The target was the biotin carboxyl carrier protein subunit of acetyl-CoA carboxylase from an Actinomycetes bacterium.

Target sequence: MPWRLNLPAPAPHPLADPDTALHNQRHTGEHSALTAPMPGTVIRVAVAPGDRVAARQPLVVLEAMKMETPVVAPYEAVVSSVNVAEGDRVAGGTVLVELED

Starting nanobody, numbered sequentially along the chain: QVQLVESGGGLVQPGGSLRLSCAASGFTIRYNIVGWFRQDPGKEREFVAALDALRGTIAYADSVKGRFTISRDNAKNTLYLQMNNPKPEDTAVYYCARGRGFRISGSAEDYDYWGQGTQVTVSS

Structure prediction before any mutation:
């Protein structure tokens, strides 16, 4: 099987990205968090507690290094809390929104 | 710093048309709620129209539905109000504003930045 010659070097690495590793985990009553991917300023909060959100729906917009970045829901969920307000400065990893099934 | 600058106001005859523009700087319209209010002297600002560019939603005051159209140009970072079939009661100073909050609001207190306004006068 001459598979490695003309193709991008696929990484069949078993340590796939974290989303693949969580693939087998169900969202039955699980609490999860939407976190800031980088330090920045919150410039828009587009959800409230109790809202149902779709996968990839923008929930918060951050500004970092003069670039605006939407932070999106990873999957369909209900917003359990909103931990930030417009104008807040946040560090990378700050919990922005908490989600539940 | 956030700024909003309206233009395009002036005198218009009933049944004509006029397009207002609002150039935004210090933020992008693409991710924000932006809207138009109007004000007669001595009265509170009245909601006209707004769009939530992130959610893709639009709201109009009942008094302007079917006559006015709000739109935007993300590349120019500019908000528009197309005023078709204006009436004398549409005479006012028109303000562009940036909204705060989760969704479009018709209440002026939910808008944190305002332009200087542009006068629209509809002849009677």
């Amino acid at each position: 099987m001459p598979w490695r010659l003309n193709l991008p070097a696929p990484a069949p690495h078993p340590l796939a990205d974290p989303d693949t590793a969580l693939h087998n985990q169900r969202h039955t009553g699980e609490h999860s968090a939407l976190t800031a991917p980088m330090p920045g300023t919150v410039i828009r909060v587009a959800v409230a507690p109790g809202d149902r959100v779709a996968a990839r729906q923008p929930l918060v917009v951050l500004e970092a290094m003069k670039m605006e970045t939407p932070v999106v829901a990873p999957y369909e969920a209900v917003v359990s809390s909103v931990n930030v307000a417009e104008g807040d400065r946040v560090a990378g990893g700050t919990v922005l929104v908490e989600l539940e099934d | 710093q956030v700024q909003l600058v309206e233009s395009g106001g002036g005198l218009v005859q009933p049944g004509g048309s006029l397009r207002l523009s609002c150039a935004a700087s210090g933020f992008t319209i693409r991710y924000n709620i932006v809207g138009w209010f109007r004000q007669d002297p001595g009265k509170e600002r009245e909601f006209v129209a707004a769009l939530d560019a992130l959610r893709g939603t639009i709201a109009y005051a009942d008094s302007v539905k079917g006559r006015f159209t709000i739109s935007r140009d993300n590349a120019k970072n500019t908000l528009y109000l197309q005023m078709n079939n204006p009436k004398p009661e549409d005479t006012a100073v028109y303000y562009c504003a940036r909204g705060r909050g989760f969704r479009i609001s018709g209440s002026a207190e939910d808008y944190d930045y305002w332009g200087q306004g542009t006068q629209v006068t509809v002849s009677s």

All structures here were computed, so every effect on binding is a prediction rather than a measurement.

## Design 1: Y31I/F102S

Predicted binding of the target improved after the nanobody swaps Y31I/F102S. In CDR1, Y31 had rested against target V61, E68 and P70; I31 traded P70 for I43. In CDR3, F102 had covered target V45, V47 and A48, whereas the small S102 met A46 and V47. Both positions kept their backbone hydrogen bonds to target R44, and binder R30 gained a salt bridge to target E68. Neither swap could be credited alone, and the pair became the current lead.

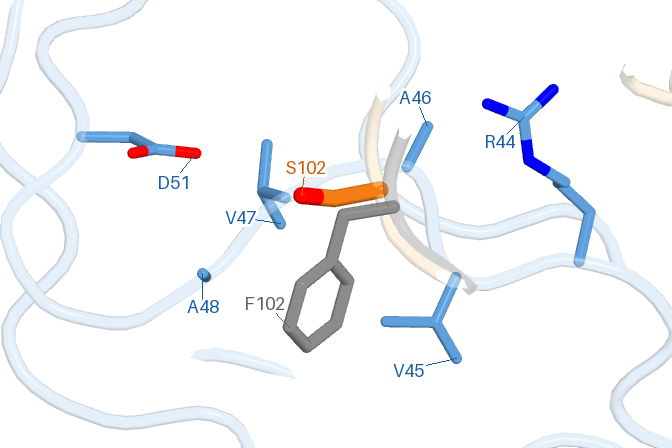
F102S beside target R44 to A48 and D51, with the old side chain gray, the new one orange and target residues blue. In every panel, a dashed line is a polar contact in that particular model; only those that persist from model to model count as bonds in the text.

## Design 2: I31T/G101Q

With I31T/G101Q, predicted affinity fell far below the current lead's, and no reliable binding pose emerged. Threonine put a hydroxyl where I31 had met hydrophobic target I43 and V61, while glutamine added bulk where G101 had only grazed target R44 and V45. Either could have been responsible.

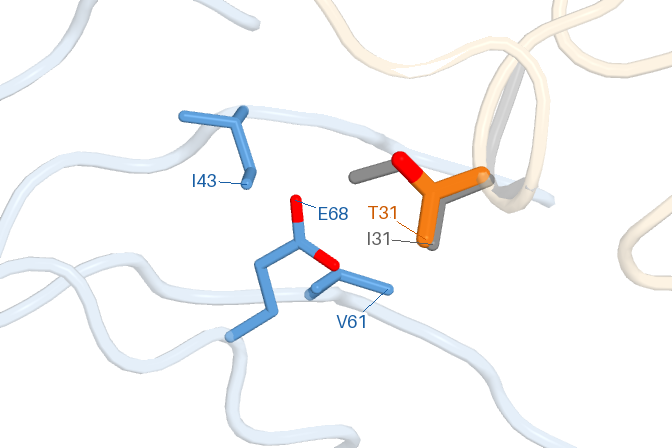
I31T laid onto the current lead's pose, near target I43, V61 and E68.

## Design 3: I31T

Carrying I31T alone, the binder was expected to attach far less firmly, again without a dependable pose. This swap therefore sufficed for a large loss. Threonine retained isoleucine's branching, so its shorter, more polar side chain probably suited target I43 and V61 poorly.

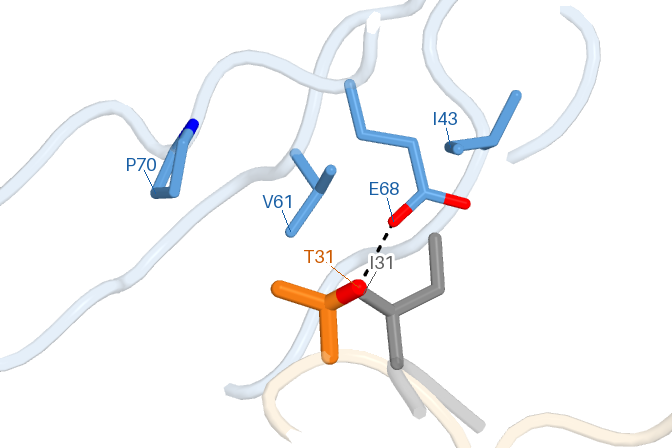
I31T with target I43, V61, E68 and P70.

## Design 4: I31Y/L54E

Computed binding strength for I31Y/L54E was far lower than for the current lead, and the binder's placement was uncertain. L54 in CDR2 had lain against target R44, P58 and V61. A charge beside that proline and valine may have been costly, but its effect could not be separated from the tyrosine's.

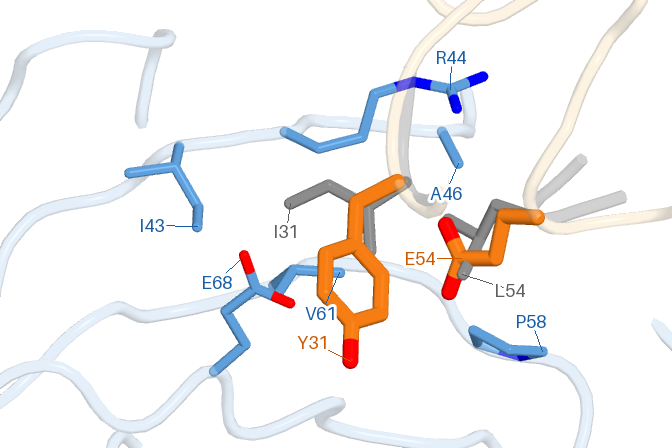
I31Y/L54E superimposed on the current lead's pose, among target I43, R44, P58, V61 and E68.

## Design 5: V34L/S102F

The modeled interaction of V34L/S102F lost much strength against the current lead and gave no trustworthy pose. V34 had made no steady target contact, so leucine might have disturbed the nanobody's own packing. Phenylalanine restored bulk where serine had fitted against target A46 and V47. Their shares of the loss were unresolved.

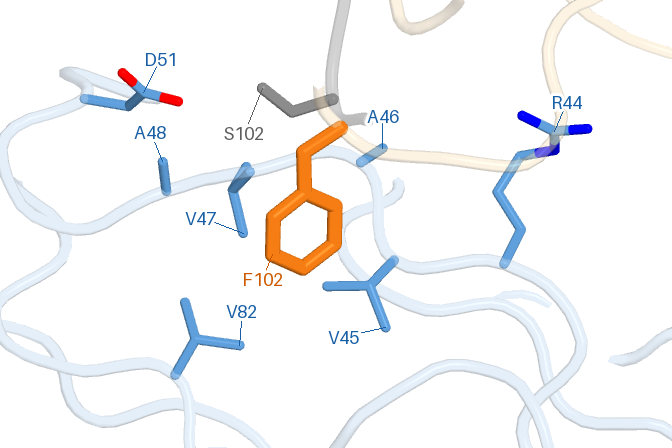
S102F with target R44 to A48, D51 and V82.

## Design 6: G101E

Predicted binding deteriorated sharply after G101E, leaving no credible pose. G101 had only brushed target R44 and V45, so its contacts did not explain the loss. Glycine allows backbone angles that other residues resist, and CDR3 may have needed that freedom.

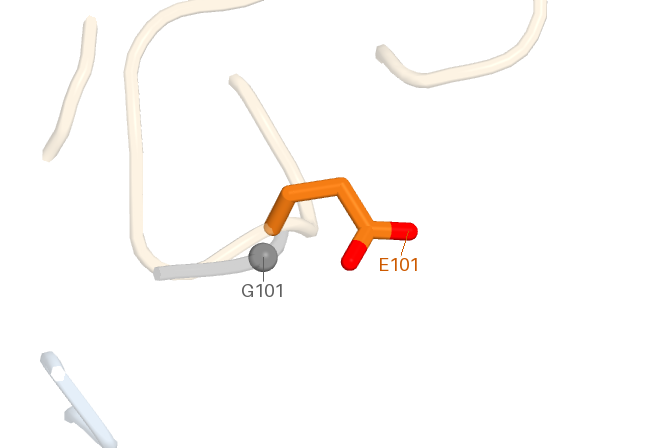
G101E laid onto the current lead's pose, with no target residue near enough to draw.

## Design 7: T28N

With T28N, predicted affinity improved over the current lead. T28 in CDR1 had hydrogen-bonded to target E68; asparagine kept that bond and also packed against the glutamate. Its amide, reaching farther than threonine's hydroxyl, plausibly made a closer fit. The swap was carried forward.

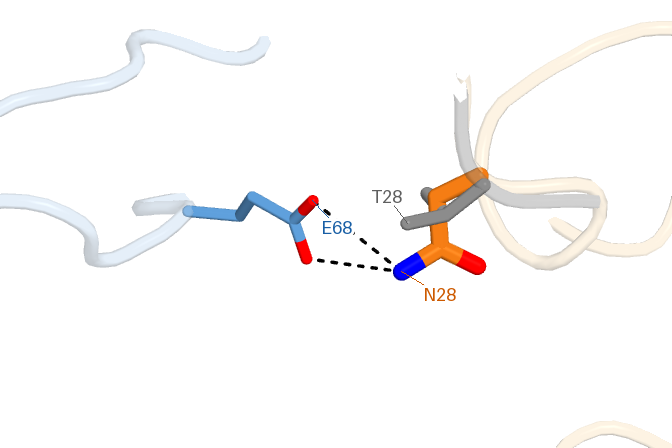
T28N beside target E68.

## Design 8: G101Y

Carrying G101Y, the binder was predicted to hold the target much less firmly and could not be placed reliably. A neutral aromatic had now fared as poorly as an acid, suggesting that the loss of glycine's small size or flexibility mattered more than charge.

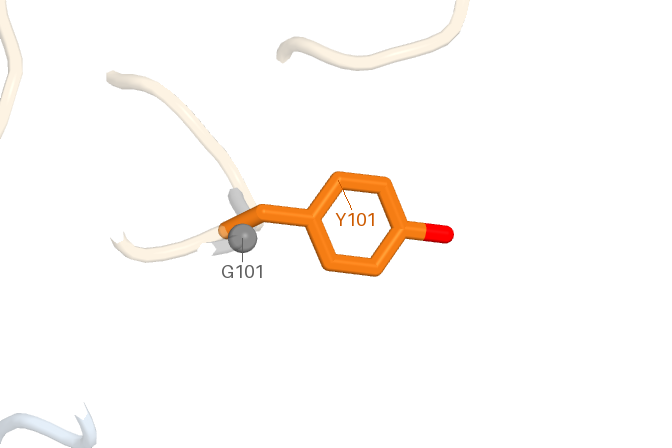
G101Y superimposed on the current lead's pose, with no target residue within drawing range.

## Design 9: N28D/R103K

Modeled binding strength for N28D/R103K was far below the current lead's, and the pose shifted. Aspartate replaced a hydrogen bond to target E68 with a negative charge close to that acid. In CDR3, K103 preserved arginine's salt bridge to target D51. Repulsion at binder position 28 was thus the likelier cause, though it was not isolated.

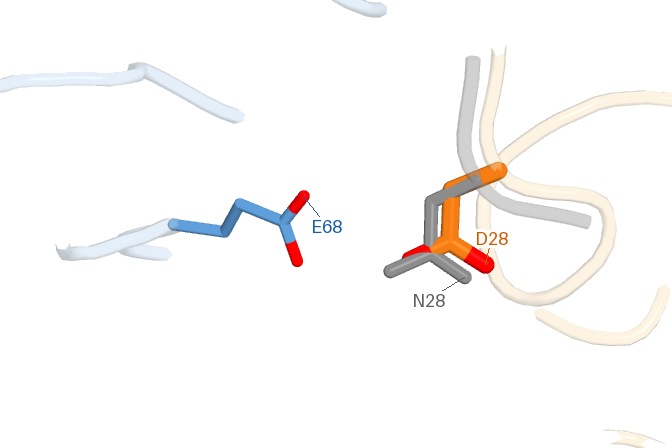
N28D beside target E68.

## Design 10: D52S

The predicted interaction of D52S weakened greatly against the current lead, with no convincing pose. D52 in CDR2 had formed a salt bridge with target R44. Short, neutral serine could not supply that charge, which suggested that the pair anchored the interface.

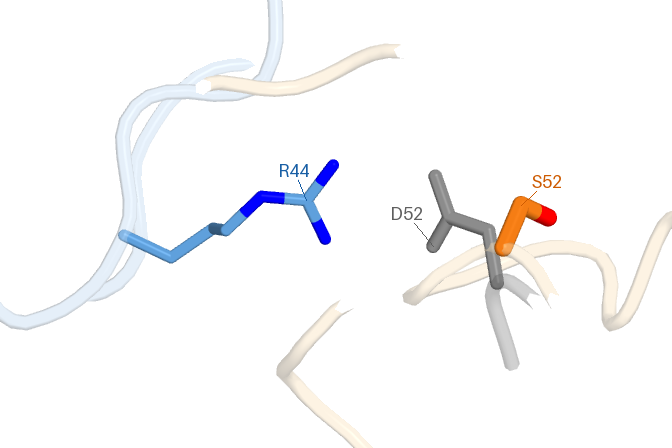
D52S laid onto the current lead's pose, beside target R44.

## Design 11: R55L

Computed binding improved after R55L. R55 in CDR2 had hydrogen-bonded to the backbone of target A46, whereas leucine only skimmed target R44, A46 and P58. Elsewhere, binder R98 gained a salt bridge to target E86. The benefit may have come from that bridge or from removing a positive charge near target R44. This design became the current lead.

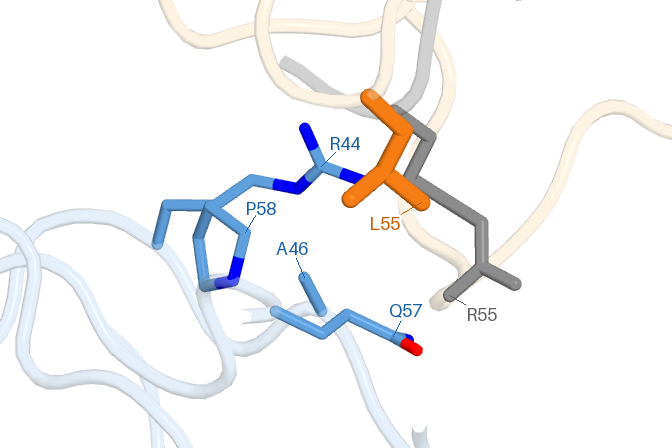
R55L with target R44, A46, Q57 and P58.

## Design 12: L54M/G101N

With L54M/G101N, predicted affinity dropped steeply from the current lead. Methionine still met target R44, P58 and V61, and asparagine, like glycine, hardly touched the target. However, binder I33 lost its packing against target R44, hinting at a subtle rearrangement that either swap could have caused.

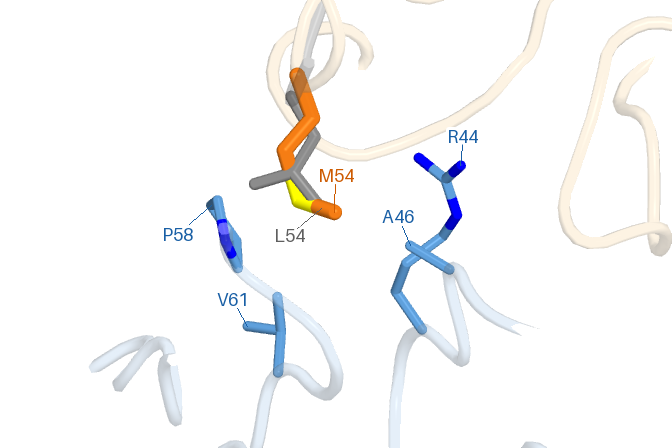
L54M with target R44, A46, P58 and V61.

## Design 13: I31Y

Carrying I31Y, the binder was expected to attach less firmly. Tyrosine kept the backbone hydrogen bond to target R44 and contact with E68, but left I43 for V61 and P70. The pose shifted, and binder R30 and R98 lost their salt bridges to target E68 and E86. Accommodating the ring apparently cost interactions elsewhere.

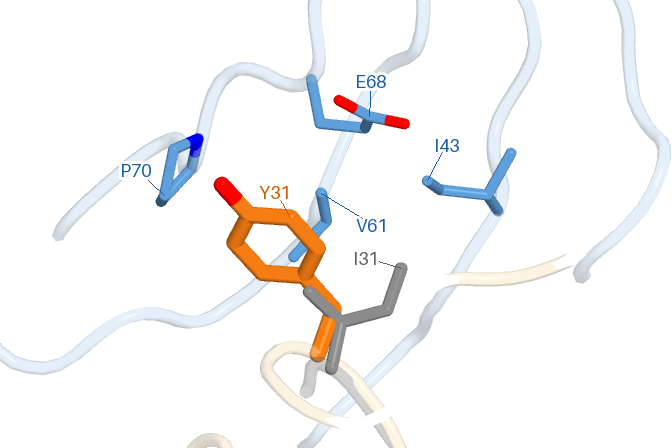
I31Y with target I43, V61, E68 and P70.

## Design 14: I31Y/L54F

Predicted binding strength for I31Y/L54F was much lower than for the current lead, and no reliable pose was found. Rings replaced the aliphatic side chains that had met target I43 and E68, and R44, P58 and V61. The loss exceeded that of I31Y alone, perhaps because two rings were harder to accommodate.

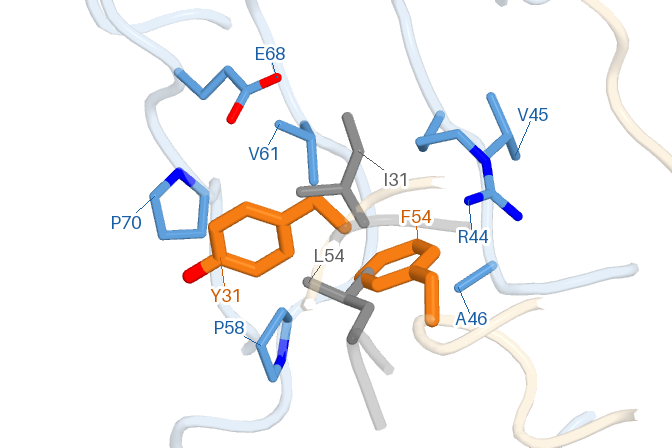
I31Y/L54F among target R44, P58, V61, E68 and P70.

## Design 15: L54I

The computed interaction of L54I lost considerable strength against the current lead. Isoleucine kept target R44 and P58 but no longer reached V61. Binder I33 also left target R44, and binder R98 lost its bridge to target E86. Since leucine and isoleucine are isomers, the position of the branch probably mattered.

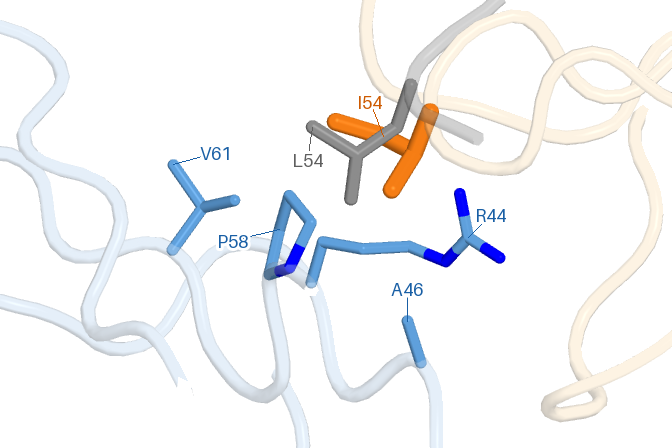
L54I with target R44, A46, P58 and V61.

## Design 16: L54F

Predicted binding deteriorated after L54F. The ring kept leucine's partners and added target A46, while binder I31 gained packing against target R44 and binder N32 a hydrogen bond to the target I43 backbone. The bridge from binder R98 to target E86 disappeared, however, and its loss may have outweighed these additions.

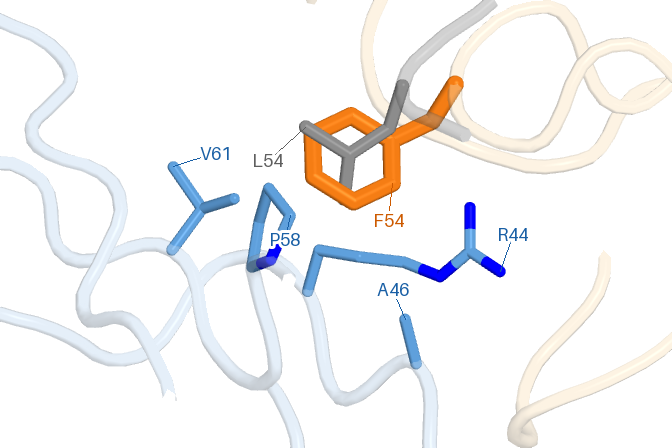
L54F with target R44, A46, P58 and V61.

## Design 17: S102G

With S102G, modeled affinity diminished versus the current lead. Serine's backbone hydrogen bond to target R44 and its packing against A46 and V47 gave way to glancing contacts. A second consecutive glycine may have left CDR3 too flexible to hold its backbone against the target strand.

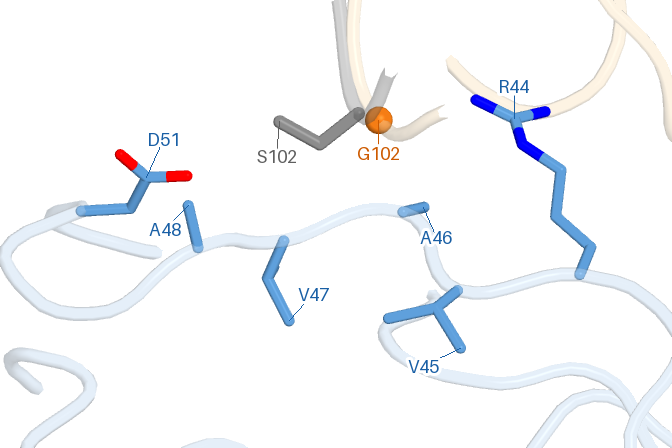
S102G with target R44 to A48 and D51.

## Design 18: I31Y/S102F

Carrying I31Y/S102F, the binder was predicted to attach far less firmly. Both backbone hydrogen bonds to target R44 survived, and F102 spread across target V45 to A48. Yet Y31 left target I43, and binder R30 lost its bridge to target E68. The drop was larger than for I31Y alone, suggesting that serine suited position 102 better here despite phenylalanine's broader contact.

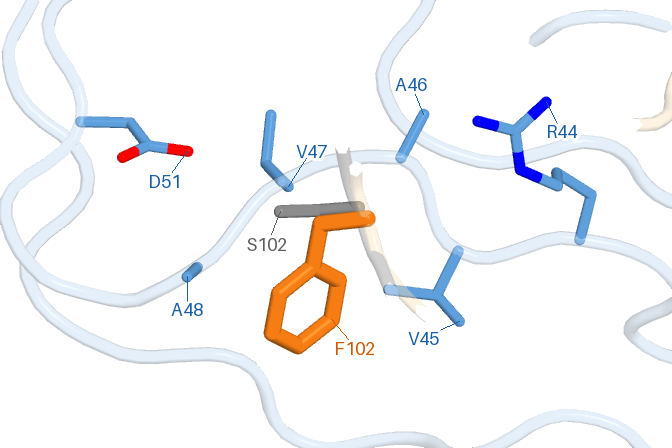
S102F with target R44 to A48 and D51.

## What the predictions favored

The best was design 11, carrying T28N/Y31I/R55L/F102S, which was predicted to bind far better than the starting nanobody through a confidently modeled interface.

Final sequence: QVQLVESGGGLVQPGGSLRLSCAASGFNIRINIVGWFRQDPGKEREFVAALDALLGTIAYADSVKGRFTISRDNAKNTLYLQMNNPKPEDTAVYYCARGRGSRISGSAEDYDYWGQGTQVTVSS

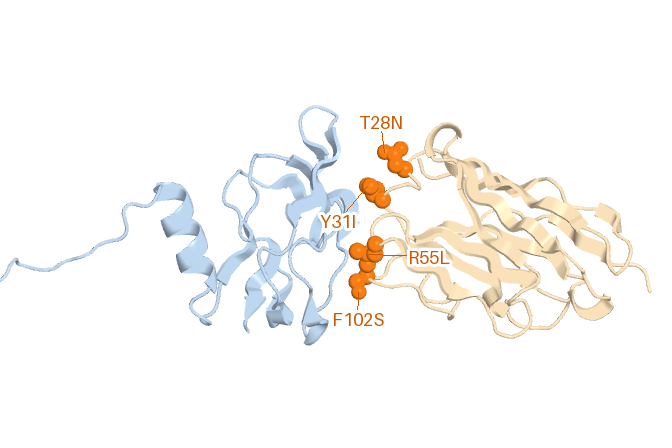
The final complex, with the target pale blue, the binder pale orange and side chains that differ from the start as orange spheres.

The predictions favored a binder built around target R44, which received a salt bridge from binder D52, packing from I33 and L54, and backbone hydrogen bonds from I31 and S102. Around this center, binder R30, R98 and R103 paired with target E68, E86 and D51, respectively, and binder position 28 did best with asparagine, a neutral hydrogen bond donor to target E68.

Shape counted as well as charge. The preferred binder had isoleucine at 31, leucine specifically at 54, leucine over arginine at 55, glycine at 101 and serine at 102. The models argued against an acid beside target E68, removing the acid at binder position 52, threonine or tyrosine at 31, and every side chain tried at 101. Aromatic swaps that widened local contact while sacrificing the outer salt bridges were also predicted to weaken binding.